The target is the LXG domain of a WXG superfamily protein from Butyrivibrio: MISNELKGELQNEIKILYQNYEQEAIKAYMPLIKALTNAVLPYTATGGKEIQNIIQGIQNGVEAYKHTDIIGMADALATALININERQWKV

The starting binder is a nanobody (VHH) of 125 residues: QVQLVESGGGSVQAGGSLRLSCAASGNIDSIWAMGWFRQGPGKEREGVASIIIALDIAYYTDSVKGRFTISQDNAKNTIYLQMNSLKPEDTAMYFCAGIPKSRPGLLAEENVAYWGRGTQVTVSS

Backbone model:
């Protein structure tokens, strides 16, 4: 479903956001959200609970980004990553 | 509450093009994605294309990839479906759909909260 490379990018972005490196983290956020969204889209028609939770994380991240809510941005990606890991375990 | 109004349907010969429009009004902030579904003669309604408004990311059913393009004009709260290389199999009533932020699927009819009245597209051979 989600590549190891994308998982690594998510983990790094979450780390940078919590460490408050704002300029770099904000520049990287929406491209990463778009990459995650494109990776998940093929599963949205057949997806279960984990896919729904990942999409909710994406939605929450977009809203946090609009308000420059750095912690909310990081929390949204962390939630998405948890659900990515749970789905791969079940496959 | 969201209202969706389609336009641009009509008749065209195979190989031709049409462009559909769908204007949204009302509580537009509640919309995560907008898209198009279609129902052909004797067939079930199926998802065609959707676009995630905030991200400008499009998703298509396999049968239209490369031929159809969904796009948006946020200033007008309008989405478009450019339909090229039309085939008789594309003949259907086309419905604009609004998918709210509370529902995650993009081409799943059960996630649609708002429907337009539909616009007919007829492709003759």
């Amino acid at each position: 479903m989600i590549s190891n490379e994308l998982k690594g990018e998510l983990q790094n972005e979450i780390k940078i956001l919590y460490q408050n490196y704002e300029q770099e983290a904000i520049k990287a956020y929406m491209p990463l959200i778009k990459a995650l969204t494109n990776a998940v889209l093929p599963y949205t028609a057949t997806g279960g609970k984990e896919i729904q939770n990942i999409i909710q994380g994406i939605q929450n991240g977009v809203e946090a980004y609009k308000h420059t809510d750095i912690i909310g941005m990081a929390d949204a990606l962390a939630t998405a990553l948890i659900n990515i890991n749970e789905r791969q375990w079940k496959v | 509450q969201v209202q969706l109004v389609e336009s641009g349907g009509g008749s065209v010969q195979a190989g031709g093009s049409l462009r559909l429009s769908c204007a949204a009004s009302g509580n537009i902030d509640s919309i995560w994605a907008m898209g198009w579904f279609r129902q052909g003669p004797g067939k079930e309604r199926e998802g065609v294309a959707s676009i995630i408004i905030a991200l400008d990311i499009a998703y298509y059913t396999d049968s239209v990839k490369g031929r159809f393009t969904i796009s948006q004009d946020n200033a007008k709260n309008t989405i478009y479906l450019q339909m090229n290389s039309l085939k008789p199999e594309d003949t259907a009533m086309y419905f604009c759909a609004g998918i709210p932020k509370s529902r995650p699927g993009l081409l799943a009819e059960e996630n649609v909260a708002y429907w337009g009245r539909g616009t007919q597209v007829t492709v003759s051979s």

The site lies on the target's helices. One stretch presents Ile33, Lys34, Thr37, Asn38, Leu41, Pro42 and Thr44, and another presents Gln52, Ile55, Ile58, Gln59, Val62 and Glu63, so hydrophobic patches are interspersed with polar and charged groups. At the start, the nanobody's CDR2 lies mainly against the first stretch, while CDR1 and much of CDR3 meet the second. Numbering is sequential along each chain and follows no antibody scheme.

All structures and binding effects described here are computed, and none is measured in a laboratory. Each candidate is made from, and compared with, the best design so far, called the parent.

The first candidate carries p.Trp32Lys in CDR1, which is computed to be unfavorable. In the parent, Trp32 rests against target Ile58 and Gln59. With lysine, the model finds no reliable placement for the nanobody, so the new contacts are unknown. A flexible, charged chain is plausibly a poor replacement for a broad ring beside an isoleucine. Trp32 stays.

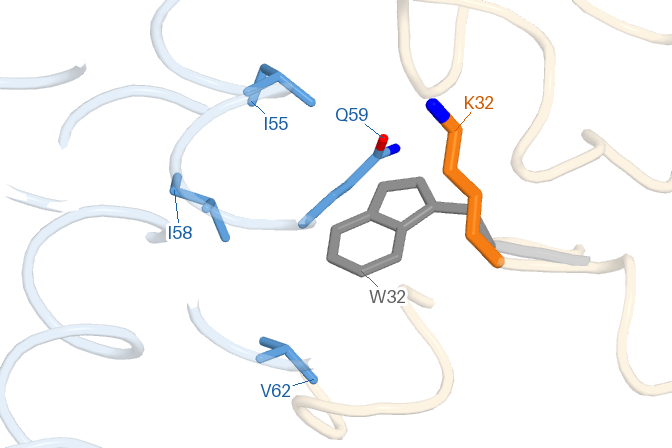
Binder p.Trp32Lys, laid onto the parent's pose, with the old side chain in gray, the new one in orange, and target Ile55, Ile58, Gln59 and Val62 in blue. Only one of the repeated predictions is pictured each time, with dashes for its possible hydrogen bonds; the description keeps to bonds found in a majority of the models.

In CDR3, p.Pro104Thr is predicted to boost binding. Proline and threonine both lie against target Gln52 and Ile55, so the contacts alone do not explain the gain. Threonine frees the backbone from proline's ring and offers both a methyl and a hydroxyl group, which may suit a spot that is part hydrophobic and part polar. This candidate becomes the parent.

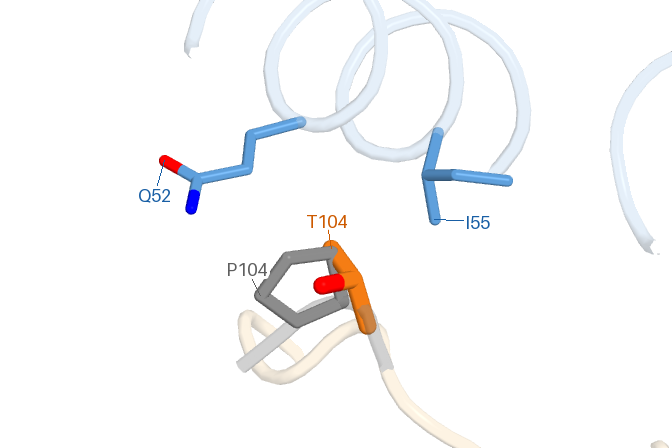
Binder p.Pro104Thr beside target Gln52 and Ile55.

The CDR2 substitution p.Ile57Gln is expected to hurt badly. The parent's Ile57 sits against target Lys34, Thr37 and Asn38, whereas the candidate has no trustworthy bound structure. Although those target residues are polar, their carbon atoms offer a surface for hydrophobic packing. A glutamine amide may give up its water there without finding a hydrogen-bond partner. The substitution is dropped.

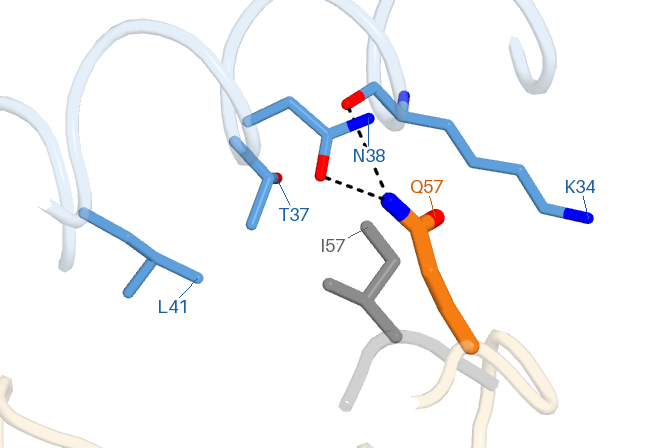
Binder p.Ile57Gln with target Lys34, Thr37, Asn38 and Leu41.

Pairing p.Ile57Gln with p.Thr104Tyr in CDR3 is predicted to diminish binding. The pose is too uncertain to show what becomes of Ile57's packing around target Thr37, or of Thr104's against target Gln52 and Ile55. The setback is smaller than with Gln57 alone, so tyrosine may compensate in part, but no contacts are available to support that idea. Neither substitution is kept.

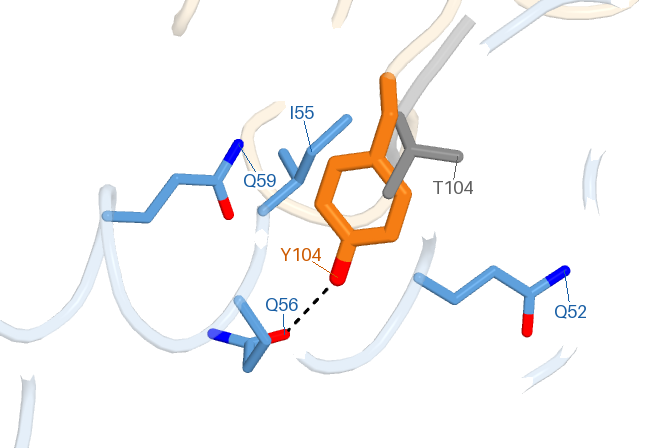
Binder p.Thr104Tyr with target Gln52, Ile55, Gln56 and Gln59.

Back in CDR1, p.Trp32Tyr is computed to be strongly unfavorable. Trp32 covers target Ile58, Gln59 and Val62 in this parent, and the tyrosine version cannot be placed with confidence. An aromatic ring alone seems insufficient: this largely hydrophobic patch may need the size and shape of tryptophan's fused rings. The parent is unchanged.

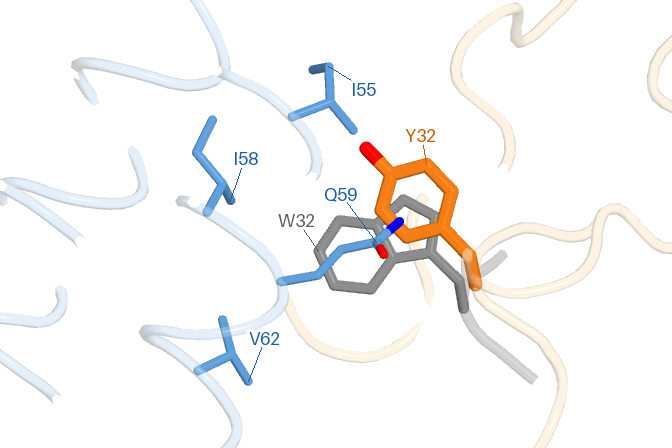
Binder p.Trp32Tyr with target Ile55, Ile58, Gln59 and Val62.

The next candidate, p.Gly105Ala in CDR3, is expected to help. Gly105 has no consistent contact with the target, while alanine's methyl group reaches target Thr44. Elsewhere, binder Arg103 loses a backbone hydrogen bond to target Gln59. The added packing, perhaps together with a less flexible loop, appears to outweigh that loss. Ala105 is carried forward.

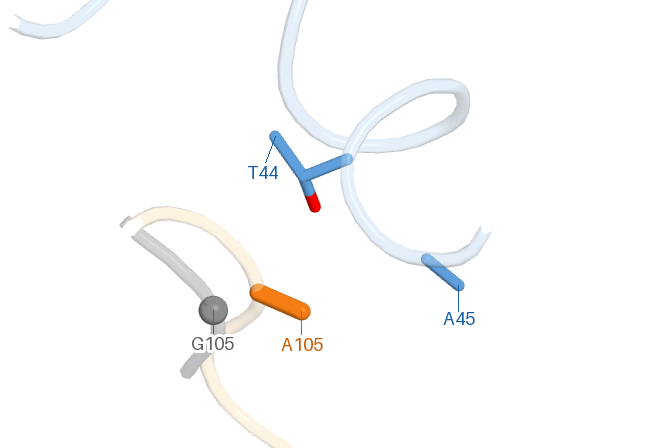
Binder p.Gly105Ala near target Thr44 and Ala45.

With p.Ile57Val in CDR2, predicted binding is about the same. Valine, shorter by one carbon, still meets target Lys34 but no longer packs against Thr37 or Asn38. Set beside the glutamine result, this suggests that a branched hydrophobic side chain matters more here than isoleucine's full reach. With no clear gain, the parent keeps Ile57.

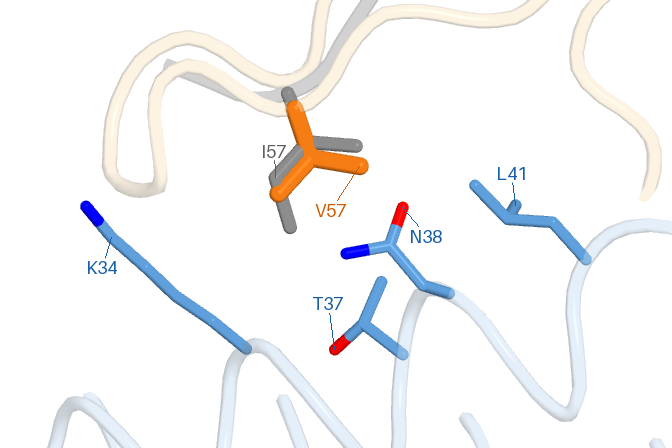
Binder p.Ile57Val with target Lys34, Thr37, Asn38 and Leu41.

The CDR3 substitution p.Lys101Arg is computed to be favorable. Lys101 forms a salt bridge with target Glu63 in the starting design, but in the current parent it lacks that bridge and remains near the like charge of target Lys66. Arginine pairs with Glu63 again, probably helped by its longer reach and by a guanidinium group well shaped for a carboxylate. Binder Trp32 also picks up contact with target Val62, which comes and goes between models, and binder Leu55 gains target Lys34. Arg101 joins the parent.

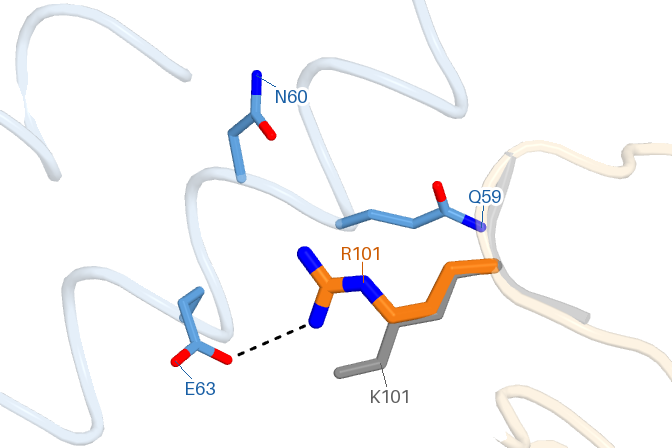
Binder p.Lys101Arg with target Gln59, Asn60 and Glu63.

One position along, p.Ser102Pro is predicted to diminish binding sharply. The backbone of Ser102 forms a hydrogen bond with target Gln59, and the proline candidate yields no dependable pose. Proline has no backbone NH to donate and allows only a narrow range of backbone angles, either of which could disrupt this part of CDR3. It is not retained.

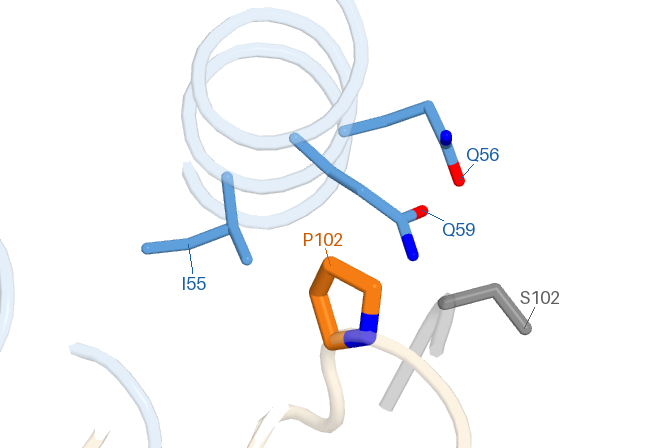
Binder p.Ser102Pro with target Ile55, Gln56 and Gln59.

Together, p.Tyr59Ile in CDR2 and p.Leu106Ile in CDR3 are expected to hurt. Tyr59 and Leu106 both press against target Leu41, which the isoleucines only graze, and binder Leu55 also loses contact with target Val62. Both replacements are hydrophobic, so the likely problem is shape and reach, since isoleucine carries its branch close to the backbone. The cost cannot be assigned to either substitution alone, and both are discarded.

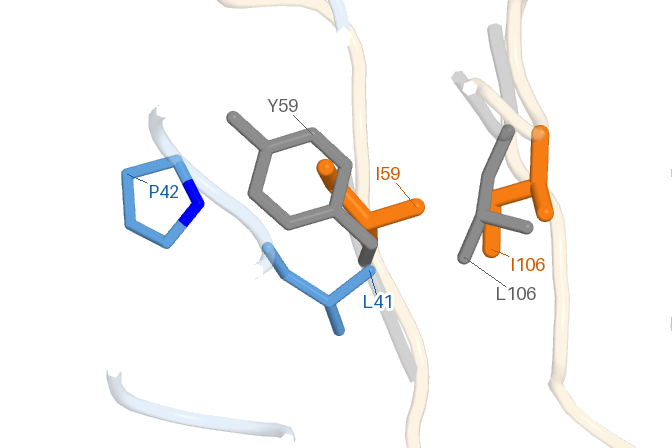
Binder p.Tyr59Ile and p.Leu106Ile with target Leu41 and Pro42.

A candidate combining p.Leu55Met in CDR2 with p.Ala105Val in CDR3 is computed to be highly unfavorable. Met55 keeps leucine's contacts with target Ile33, Lys34 and Thr37 and trades Val62 for Ile58. Val105 stays on target Thr44 and also reaches Ala45. These contacts do not account for so large a drop or reveal which substitution causes it, but they show that touching more of the target need not improve a prediction. The parent keeps Leu55 and Ala105.

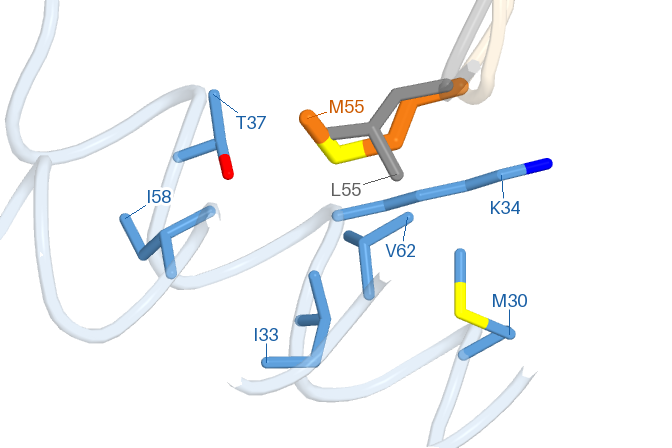
Binder p.Leu55Met among target Met30, Ile33, Lys34, Thr37, Ile58 and Val62.

Near the end of CDR3, p.Ala113Ser is expected to make little difference. Neither alanine nor serine engages the target consistently, which fits a neutral result for an added hydroxyl. Binder Leu55 loses its contact with target Lys34 at no evident cost. Ala113 remains.

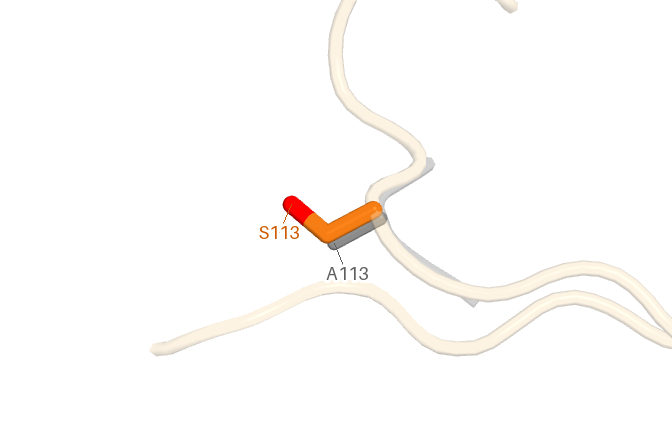
Binder p.Ala113Ser, with no target residue close enough to be drawn.

Also in CDR3, p.Thr104Lys is predicted to diminish binding greatly. Thr104 lies against target Gln52 and Ile55, but with lysine the model does not settle on a convincing complex. A long, charged side chain may be hard to accommodate beside Ile55, where the compact proline and threonine both fit. Thr104 stays.

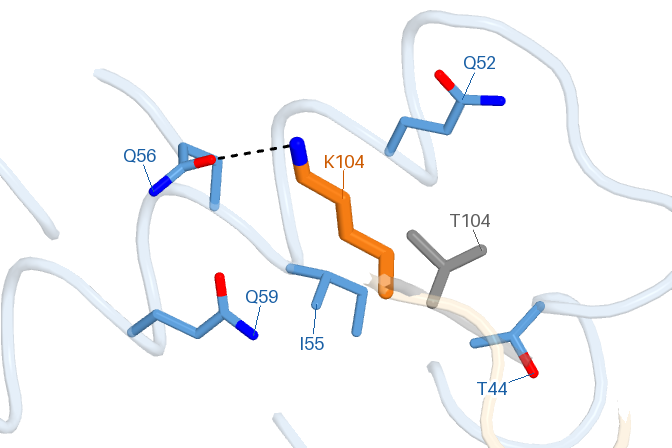
Binder p.Thr104Lys with target Thr44, Gln52, Ile55, Gln56 and Gln59.

Combining p.Trp32Ile in CDR1 with p.Ala105Val in CDR3 is expected to hurt severely. In the parent, Trp32 spans target Ile58, Gln59 and Val62, and Ala105 meets target Thr44. The candidate's own contacts cannot be read reliably. Losing tryptophan is a plausible cause given the other results at position 32, yet Val105 also appears in another poor candidate and is not tested alone. Neither is carried forward.

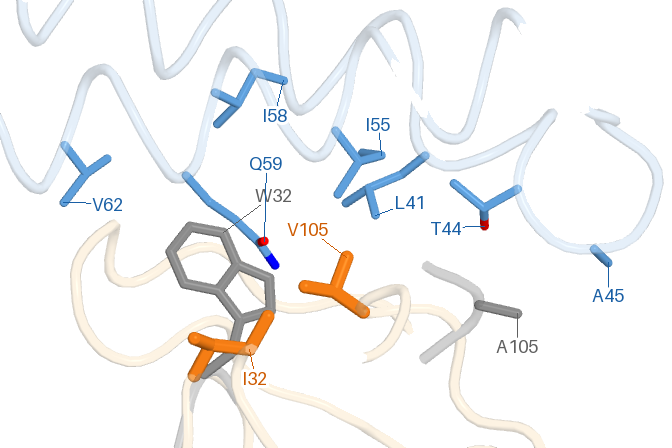
Binder p.Trp32Ile and p.Ala105Val, laid onto the parent's pose, with target Leu41, Thr44, Ala45, Ile55, Ile58, Gln59 and Val62.

The CDR3 pair p.Ser102Gly and p.Asn111Ser is predicted to boost binding. Gly102 preserves the backbone hydrogen bond to target Gln59, so that bond does not need serine's side chain. Position 111 has no lasting target contact before or after, while binder Arg101 now packs against its salt-bridge partner, target Glu63. Glycine's flexibility may let the loop settle more closely, which would fit the opposite result with proline, but a contribution from Ser111 cannot be excluded. Both substitutions enter the parent.

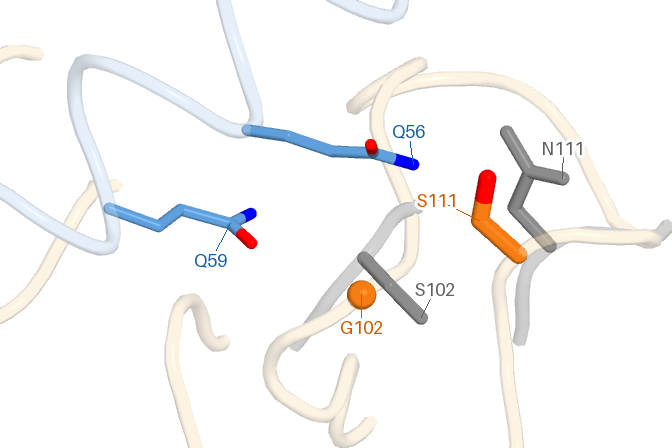
Binder p.Ser102Gly and p.Asn111Ser with target Gln56 and Gln59.

On this parent, p.Trp32Tyr in CDR1 is computed to be strongly unfavorable, as before. This time there is a pose to inspect: tyrosine keeps tryptophan's contact with target Gln59 but loses Ile58 and Val62. That supports the inference that the larger ring system is needed to cover the hydrophobic residues on neighboring turns of the helix. Trp32 is kept.

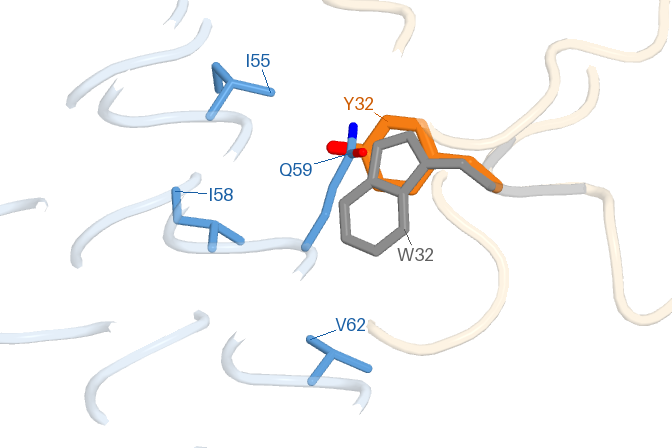
Binder p.Trp32Tyr beside target Ile55, Ile58, Gln59 and Val62.

The best design overall carries p.Lys101Arg, p.Ser102Gly, p.Pro104Thr, p.Gly105Ala and p.Asn111Ser, all in CDR3. It is predicted to bind far better than the starting nanobody, and its interface is modelled with confidence.

Its sequence is: QVQLVESGGGSVQAGGSLRLSCAASGNIDSIWAMGWFRQGPGKEREGVASIIIALDIAYYTDSVKGRFTISQDNAKNTIYLQMNSLKPEDTAMYFCAGIPRGRTALLAEESVAYWGRGTQVTVSS

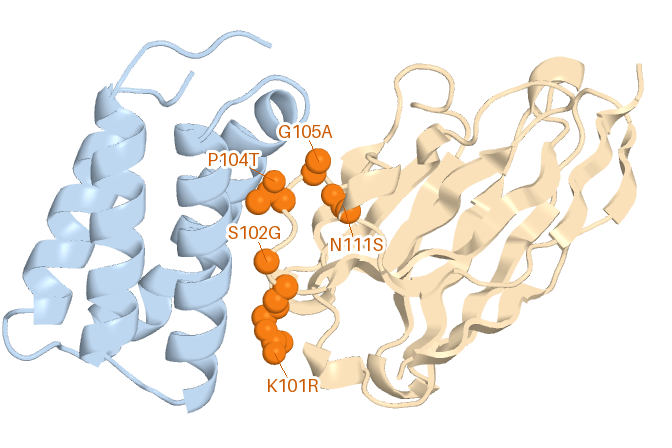
The whole final complex, with the target in pale blue, the binder in pale orange, and the side chains that differ from the start as orange spheres.

Against this target, the predictions favor a binder that keeps its hydrophobic and aromatic contacts. Binder position 32 calls for tryptophan over target Ile58, Gln59 and Val62. Binder Leu55 and Ile57 supply branched hydrophobic side chains along target Ile33, Lys34, Thr37 and Asn38, with valine tolerated at 57. Binder Ile52, Tyr59 and Leu106 gather around target Leu41, and Tyr59 also reaches target Pro42.

In CDR3, the predictions favor arginine at 101 to pair with target Glu63, and a compact threonine at 104 against target Gln52 and Ile55. Between them, the final model has backbone hydrogen bonds to target Gln59 from Gly102 and, once again, Arg103. Alanine is preferred to glycine at 105, although its contact with target Thr44 is not a steady feature of the final model. Binder positions 111 and 113 play no consistent part in the interface.

The predictions argue against replacing Trp32, even with tyrosine, and against glutamine at 57, proline at 102 or lysine at 104. Isoleucine at 59 and 106, methionine at 55 and valine at 105 also warrant caution, though they are tested only in combinations. Overall, the computed results favor preserving the CDR1 and CDR2 packing while making small adjustments to the fit of CDR3.